# Side-chain changes in a nanobody designed against a YhcG N-terminal domain

The binder covered a largely helical surface of a bacterial YhcG N-terminal domain-containing protein, where aromatic and aliphatic side chains lay beside polar and charged ones. All structures and binding outcomes described here came from computation, and none was measured.

Target sequence, possibly a single domain of the protein: MDKRFIDIIQLIKYSRINAIKVVNTELINLYWNIGEHISKKIELAEWGDSVVSELAKYIQQNEPDIKGFSDKNLWRMKQFYEIYKGFPNLSTLLREIG

Starting nanobody (VHH), 119 residues: EVQLLESGGGLVQPGGSLRLSCAASGRTDDLFSMAWFRQAPGKERELVSEIILGVIILYADSVKGRFTISRDNSKNTLYLQMNSLKPEDTAVYYCNARISRGKSLTDYWGQGTLVTVSS

Co-folded model of the target and the binder:
């Protein structure tokens, strides 16, 4: 590596790592919030189990550029929220993802 | 329909290192989490470390900074690198996988591998 450019190259690499961490944190927060919403709607009997599949189909049909929200993934988001909602220090959990 | 096989246990001196492996076979495409648990004689099985949704990593407080969990997706293998081992780490270590299919969540367990930390 050319010594004249070490500082710039390191800045570029550091910024890429930080951007990846931010994106992962936002995705996990989104999964948590969607999981919470689904969990509460089903618990309150406002949604039946079939509504999860209907939501997945609605997203596919009406928002085709949105990926990763299949029936299976929506159930995983609900399960993630339900299993870990009792854990103290959720912010500590999210920081350990880095 | 998921089978887990642990390996890498053994006898090691305090301060030593071991790496555990858990080979997963069968239908692992619906994986929710993989984890290491341990059970010392006369004690309840306890969580050591877990990977959730492929990205979220948890450690028990007693192993933070000493143990590292990782997964090789191409080999369907979970690893636990154990450094700075202490006598209190002596236990049978179990691999766990949770498979999510729709609203159901199913646990699968390996047979366990014994780790003994002793002078």
């Amino acid at each position: 590596m050319d010594k004249r450019f070490i500082d710039i190259i390191q800045l570029i690499k550091y910024s890429r790592i930080n951007a990846i961490k931010v994106v992962n944190t936002e995705l996990i927060n989104l999964y948590w919030n969607i999981g919470e919403h689904i969990s509460k709607k089903i618990e309150l009997a406002e949604w039946g189990d079939s509504v999860v599949s209907e939501l997945a189909k609605y997203i596919q049909q009406n928002e085709p550029d949105i990926k990763g929200f299949s029936d299976k993934n929506l159930w995983r988001m609900k399960q993630f929220y339900e299993i870990y909602k009792g854990f103290p220090n959720l912010s500590t959990l999210l920081r350990e993802i880095g | 329909e998921v089978q887990l096989l642990e390996s890498g246990g053994g006898l090691v001196q305090p301060g030593g290192s071991l790496r555990l492996s858990c080979a997963a076979s069968g239908r692992t495409d619906d994986l929710f989490s993989m984890a290491w648990f341990r059970q010392a004689p006369g004690k309840e099985r306890e969580l050591v470390s877990e990977i959730i949704l492929g990205v979220i990593i948890l450690y028990a407080d007693s192993v933070k900074g000493r143990f590292t969990i990782s997964r090789d997706n191409s080999k369907n293998t979970l690893y636990l690198q154990m450094n700075s081992l202490k006598p209190e780490d002596t236990a049978v270590y179990y691999c766990n996988a949770r498979i999510s299919r729709g609203k159901s969540l199913t646990d699968y367990w390996g047979q366990g591998t014994l780790v003994t930390v002793s002078s």

Residues were numbered sequentially along each chain, without an antibody numbering scheme. At the start, binder Phe32 in CDR1 and Ile52 in CDR2 lay against target Phe80 and Tyr84, while CDR3 reached target Asp49, Trp75 and Gln79. A script chose the changes, all in the binder. Each variant was built on and compared with the parent, the best design up to that point.

## p.Leu53Val

The predicted effect of p.Leu53Val on binding was a loss. In CDR2, Leu53 had rested against target Arg76 and Phe80, whereas the variant could not be placed reliably. The shorter, β-branched valine may have fallen short of that surface. The parent was retained.

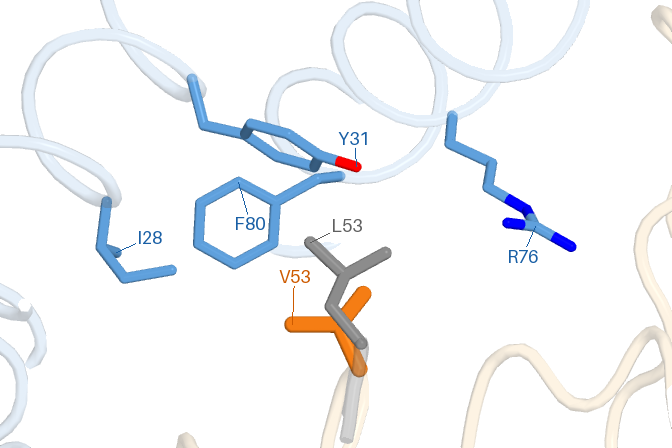
Close-up of p.Leu53Val with target Ile28, Tyr31, Arg76 and Phe80, showing the old side chain in gray, the new one in orange and target residues in blue. Each close-up shows one of several predicted models, with close polar atoms joined by dashes; the text counts only contacts that most of the models share.

## p.Leu53Phe

After p.Leu53Phe, the binder was predicted to bind more tightly. Phe53 kept the contacts with target Arg76 and Phe80 and added Tyr31, although binder Ile56 lost touch with target Ile97. Together with the valine result, this suggested room for a large, flat side chain among the target's aromatic rings. The variant became the parent.

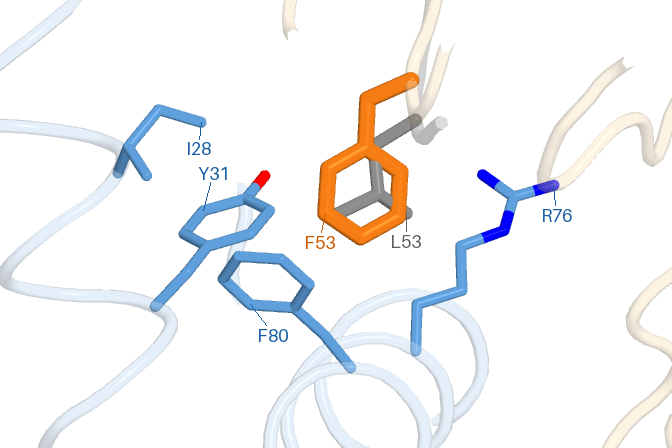
Close-up of p.Leu53Phe with target Ile28, Tyr31, Arg76 and Phe80.

## p.Gly102Pro

With p.Gly102Pro, the modelled binder engaged the target less readily. The backbone of Gly102 in CDR3 had hydrogen-bonded to target Gln79, and no dependable binding geometry emerged with proline. Proline restricts backbone angles and lacks an amide hydrogen, either of which could have disturbed that bond. The change was dropped.

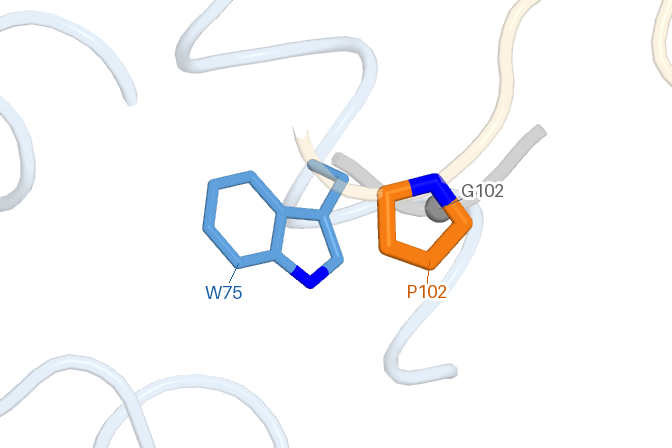
Close-up of p.Gly102Pro with target Trp75.

## p.Ser100Ala

The computed outcome of p.Ser100Ala was a large loss. Ser100 in CDR3 had hydrogen-bonded to target Gln79, and the variant's position on the target was uncertain. Since alanine differs only by lacking the hydroxyl, that group probably helped anchor the loop. Serine was kept.

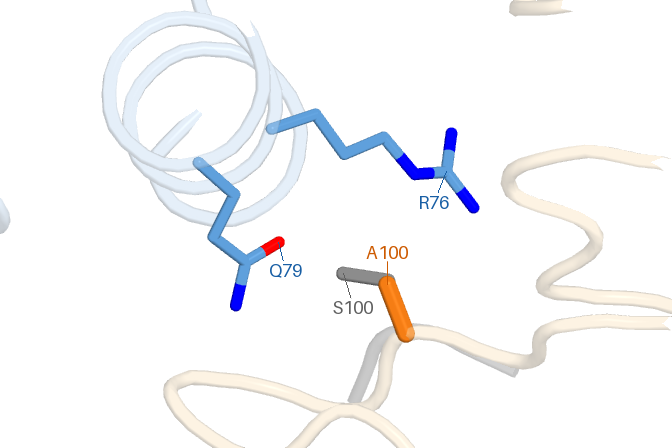
Close-up of p.Ser100Ala with target Arg76 and Gln79.

## p.Ile56Tyr

After p.Ile56Tyr, tighter binding was expected. Ile56 in CDR2 had touched target Ile28 and Phe80. Tyrosine lay against Asn24, Ile28 and Ile97 and hydrogen-bonded to the Asn24 backbone, while binder Lys64 regained an initial salt bridge with target Glu96. The longer side chain appeared to span this mostly nonpolar patch better, and it was carried forward.

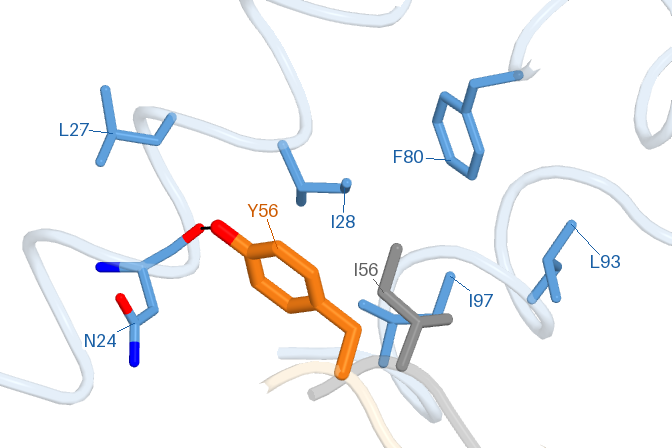
Close-up of p.Ile56Tyr with target Asn24, Leu27, Ile28, Phe80, Leu93 and Ile97.

## p.Tyr56Leu

Carrying p.Tyr56Leu, the binder was predicted to bind about as before. Leucine gave up the hydrogen bond to target Asn24 but contacted Ile28, Phe80 and Ile97. Binder Val55 reached target Asn24 and Ile28, and binder Leu58 met Tyr84, while binder Lys103 lost target Asp49. Nonpolar contact could apparently substitute for the hydrogen bond. Tyr56 stayed in the parent.

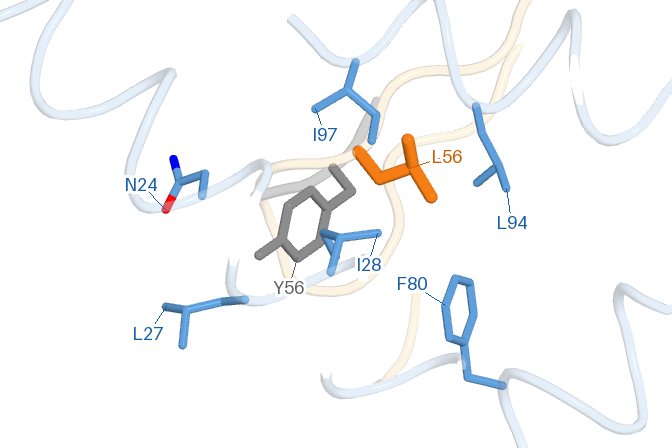
Close-up of p.Tyr56Leu with target Asn24, Leu27, Ile28, Phe80, Leu94 and Ile97.

## p.Ser100Tyr and p.Gly102Pro

The prediction for p.Ser100Tyr with p.Gly102Pro was a large loss. Both original residues had hydrogen-bonded to target Gln79, and the variant had no trustworthy placement. Proline had already been unfavorable alone, so any added cost of the bulky tyrosine could not be isolated. Neither change was kept.

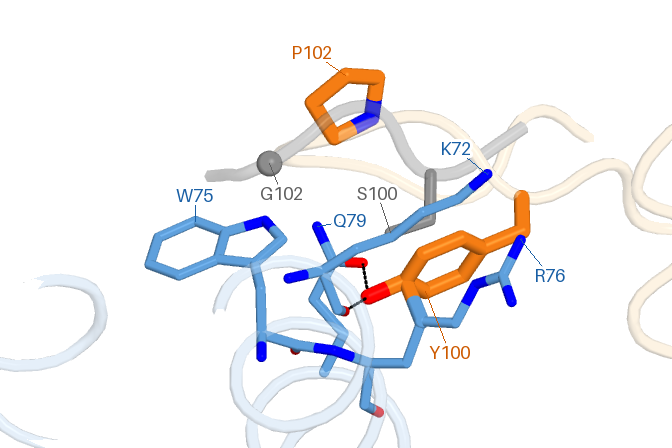
Close-up of p.Ser100Tyr and p.Gly102Pro with target Lys72, Trp75, Arg76 and Gln79.

## p.Asp30Gly

After p.Asp30Gly, computed binding was essentially unchanged. Asp30 in CDR1 had formed salt bridges with target Lys72 and Arg76, whereas glycine only grazed Arg76. These charge pairs may have added little, as is common when water competes for them. The parent stood.

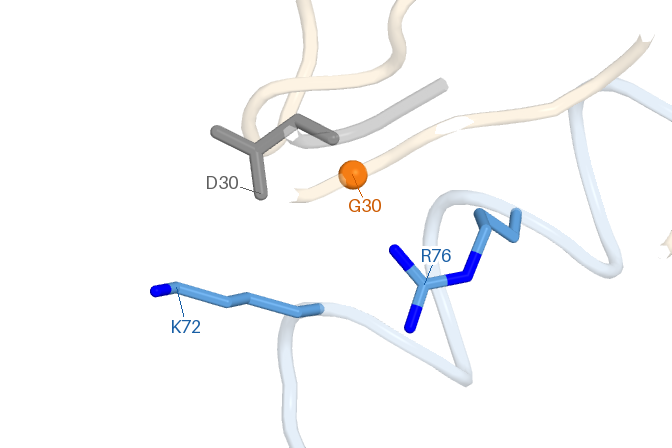
Close-up of p.Asp30Gly with target Lys72 and Arg76.

## p.Tyr56Ile and p.Gly102Asn

With p.Tyr56Ile and p.Gly102Asn, the binder was expected to bind less readily. Isoleucine contacted target Ile28 and Phe80 but not Asn24 or Ile97, and binder Lys64 lost its salt bridge to Glu96. Asn102 preserved the backbone bond to target Gln79 and added contact with Trp75. Reversing the earlier gain at position 56 could have explained the decline, leaving asparagine's effect unresolved. The pair was discarded.

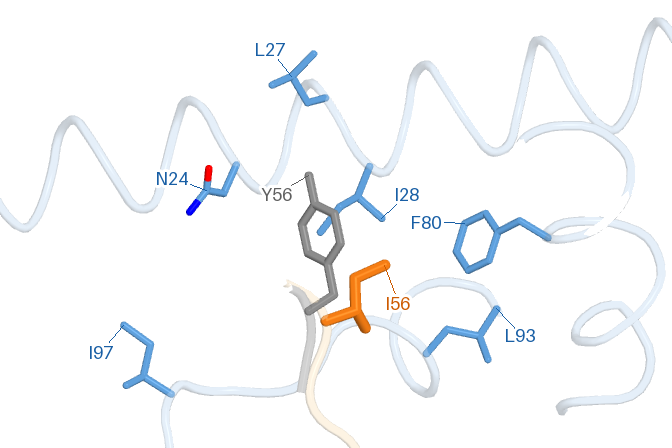
Close-up of p.Tyr56Ile with target Asn24, Leu27, Ile28, Phe80, Leu93 and Ile97.

## p.Ser100Trp and p.Lys103Tyr

The modelled result of p.Ser100Trp with p.Lys103Tyr was a large loss. Ser100 had bonded to target Gln79, and Lys103, also in CDR3, had lain against Trp75 and paired with Asp49. The variant could not be positioned with confidence. Losing both the small hydroxyl side chain and the positive charge plausibly unsettled the loop, although their shares were unknown. Both changes were rejected.

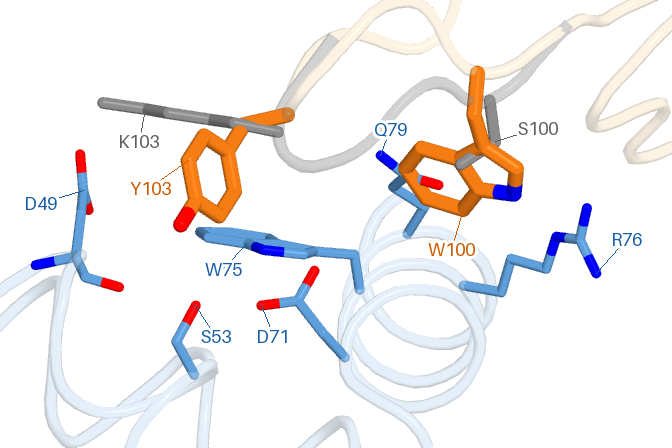
Close-up of p.Lys103Tyr and p.Ser100Trp, laid onto the parent's pose, with target Asp49, Ser53, Asp71, Trp75, Arg76 and Gln79.

## p.Glu50Asp and p.Leu105Ile

After p.Glu50Asp and p.Leu105Ile, the binder was predicted to bind more tightly. In CDR2, the shorter Asp50 preserved the hydrogen bond to target Tyr84. In CDR3, Ile105 retained leucine's contact with target Gln79 but lost Ile83. The contacts did not explain the gain, and neither change could be credited alone. Both entered the parent.

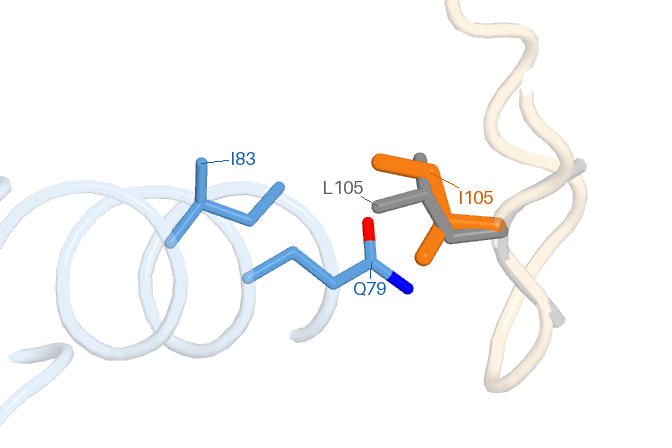
Close-up of p.Leu105Ile with target Gln79 and Ile83.

## p.Tyr56Glu and p.Gly102Ala

Bearing p.Tyr56Glu and p.Gly102Ala, the modelled binder bound far less readily. Glu56 kept target Ile28 but lost Asn24 and Ile97, while Ala102 maintained the backbone bond to Gln79. Binder Lys64 lost target Glu96, and binder Asp50, Leu58 and Asp61 gained contacts with target Tyr84, Leu90 and Asn89, respectively. A carboxylate on a nonpolar patch was a plausible cause, although alanine may have contributed. The parent was retained.

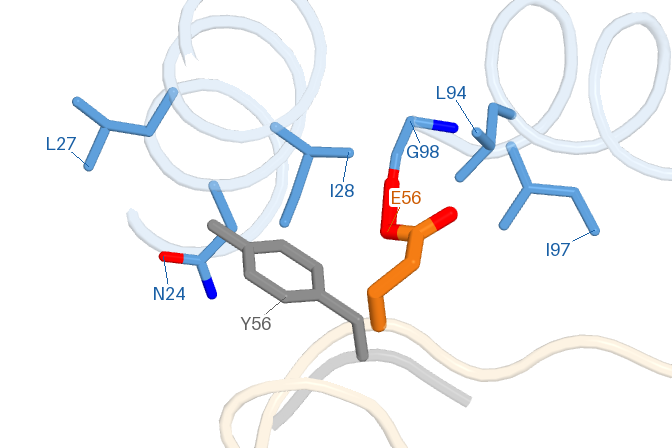
Close-up of p.Tyr56Glu with target Asn24, Leu27, Ile28, Leu94, Ile97 and Gly98.

## p.Phe32Met and p.Tyr56Ser

The predicted effect of p.Phe32Met with p.Tyr56Ser was a large loss. Phe32 had contacted target Arg76, Gln79, Phe80, Ile83 and Tyr84, of which methionine kept only Arg76. Ser56 touched just Ile28, losing Asn24 and Ile97. Binder Val55 moved against target Asn24 and Ile28, and binder Asp50 against Tyr84, but this apparently could not offset the removal of both rings. Neither change advanced.

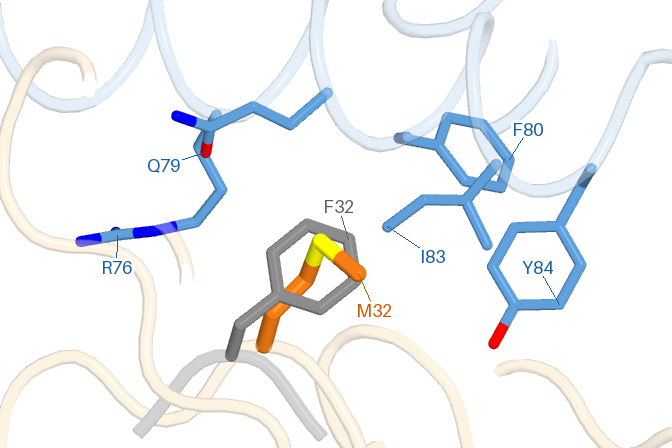
Close-up of p.Phe32Met with target Arg76, Gln79, Phe80, Ile83 and Tyr84.

## p.Leu31Phe and p.Gly102Asp

After p.Leu31Phe and p.Gly102Asp, much looser binding was predicted. Position 31 in CDR1 only brushed target Arg76 with either side chain. Asp102 kept its backbone bond to target Gln79, while another such bond shifted from binder Lys103 to Ser104. These modest differences did not account for the loss, though an acid may have been poorly suited near target Trp75 and Asp71. The pair was dropped.

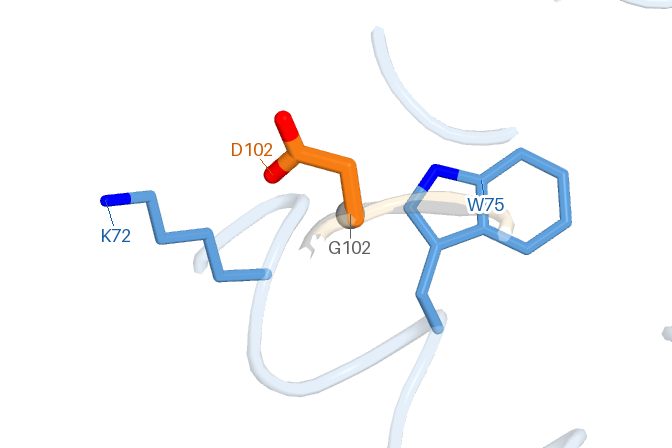
Close-up of p.Gly102Asp with target Lys72 and Trp75.

## p.Leu58Ile

With p.Leu58Ile, the binder was expected to bind much as before. This CDR2 side chain exchanged target Tyr84, Leu93 and Ile97 for Phe87. Binder Asp50 gained contact with target Tyr84, and binder Lys64 lost its salt bridge to Glu96. One nonpolar contact area seemed to compensate for another, and Leu58 was kept.

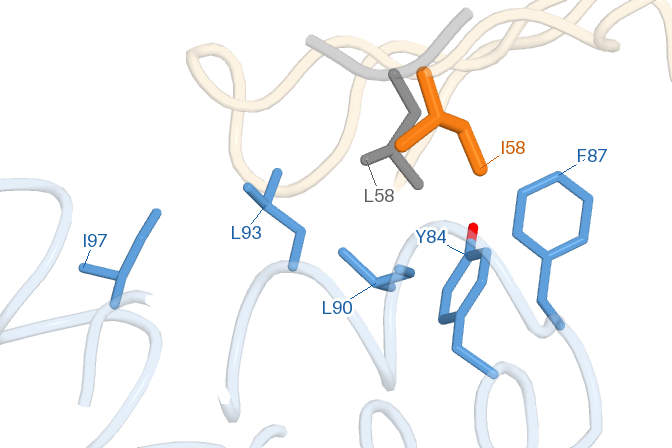
Close-up of p.Leu58Ile with target Tyr84, Phe87, Leu90, Leu93 and Ile97.

## p.Val55Trp and p.Gly102Met

The computed outcome of p.Val55Trp with p.Gly102Met was a gain. Val55 in CDR2 had made no consistent target contact, whereas tryptophan covered Asn24, Leu27 and Ile28. Met102 kept the backbone bond to target Gln79 and extended along Asp71, Lys72 and Trp75. Binder Tyr56 traded target Asn24, including the hydrogen bond, for Phe80, and binder Asp50 settled against Tyr84. Both larger side chains probably buried more surface, but their contributions were not separated. This variant became the parent.

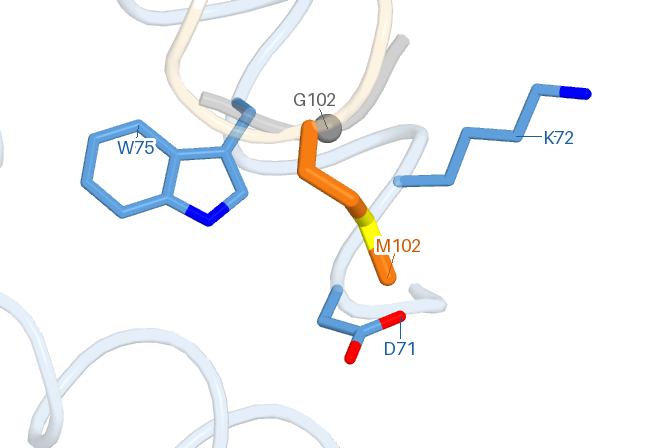
Close-up of p.Gly102Met with target Asp71, Lys72 and Trp75.

## p.Ser104Pro

After p.Ser104Pro, the binder was predicted to bind far more loosely. Serine and proline at this CDR3 position both had only marginal contact with target Gln79. Elsewhere, binder Phe32 lost target Gln79, Tyr56 lost target Phe80, and Ile105 replaced Arg98 against target Ile83. Proline may have acted indirectly, reshaping the loop and shifting the interface. Serine was retained.

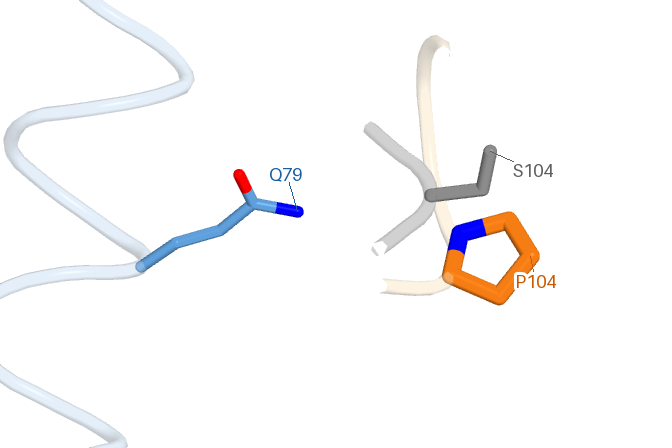
Close-up of p.Ser104Pro with target Gln79.

## p.Asp30Glu

Carrying p.Asp30Glu, the modelled binder bound about as before. Glutamate kept the salt bridge to target Lys72 and the backbone hydrogen bond to Arg76, and added a salt bridge to Arg76. As with glycine, the result suggested that charge pairing here mattered little. The parent stood.

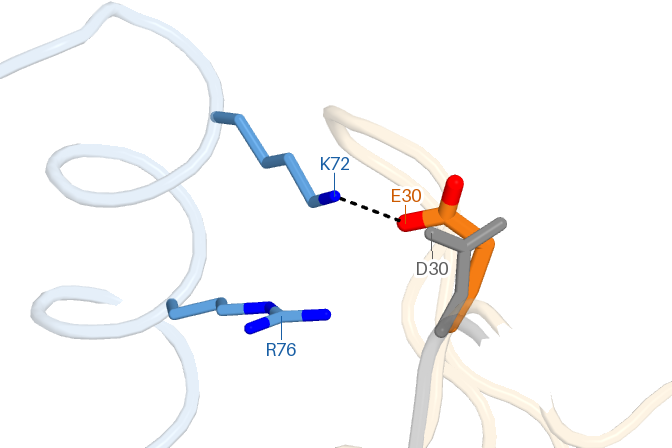
Close-up of p.Asp30Glu with target Lys72 and Arg76.

## Final design

The best design combined p.Glu50Asp, p.Leu53Phe, p.Val55Trp, p.Ile56Tyr, p.Gly102Met and p.Leu105Ile. It was predicted to bind far better than the starting nanobody, with moderate confidence in the modelled interface.

Final sequence: EVQLLESGGGLVQPGGSLRLSCAASGRTDDLFSMAWFRQAPGKERELVSDIIFGWYILYADSVKGRFTISRDNSKNTLYLQMNSLKPEDTAVYYCNARISRMKSITDYWGQGTLVTVSS

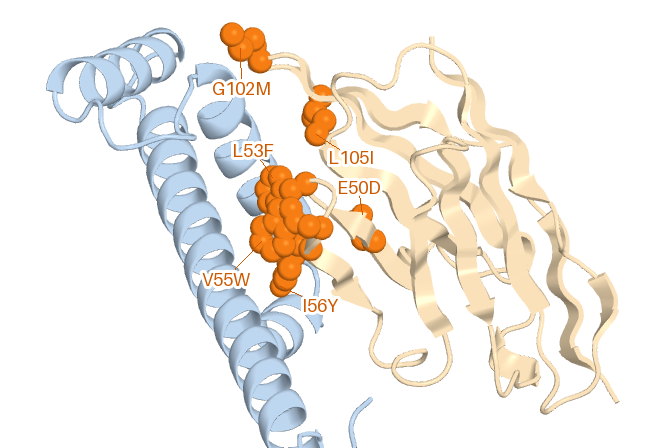
The final complex, with the target in pale blue, the binder in pale orange and side chains that differ from the start as orange spheres.

## What the predictions favored on this target

The predictions favored broad nonpolar coverage of target Ile28, Tyr31, Phe80, Tyr84 and Ile97. This came from phenylalanine at binder position 53 and tyrosine, or equally leucine, at 56, alongside Phe32 and the untested Ile52. Tryptophan at 55 and methionine at 102, favored as a pair, extended the coverage to target Leu27 and Lys72. Binder position 58 accepted either leucine or isoleucine.

Target Gln79 appeared to need precise polar partners: the small hydroxyl side chain of binder Ser100 and the backbone at 102. Binder Asp50, adopted together with Ile105, maintained the hydrogen bond to target Tyr84. Binder Lys103 paired with target Asp49, though its importance was not isolated, and the salt bridges from binder position 30 seemed dispensable.

The clearest changes to avoid were proline at binder position 102 or 104, removal of the Ser100 hydroxyl, and valine at 53. On weaker evidence from paired changes, the predictions also disfavored bulky rings at 100, loss of the Phe32 ring, serine or glutamate at 56, and aspartate at 102.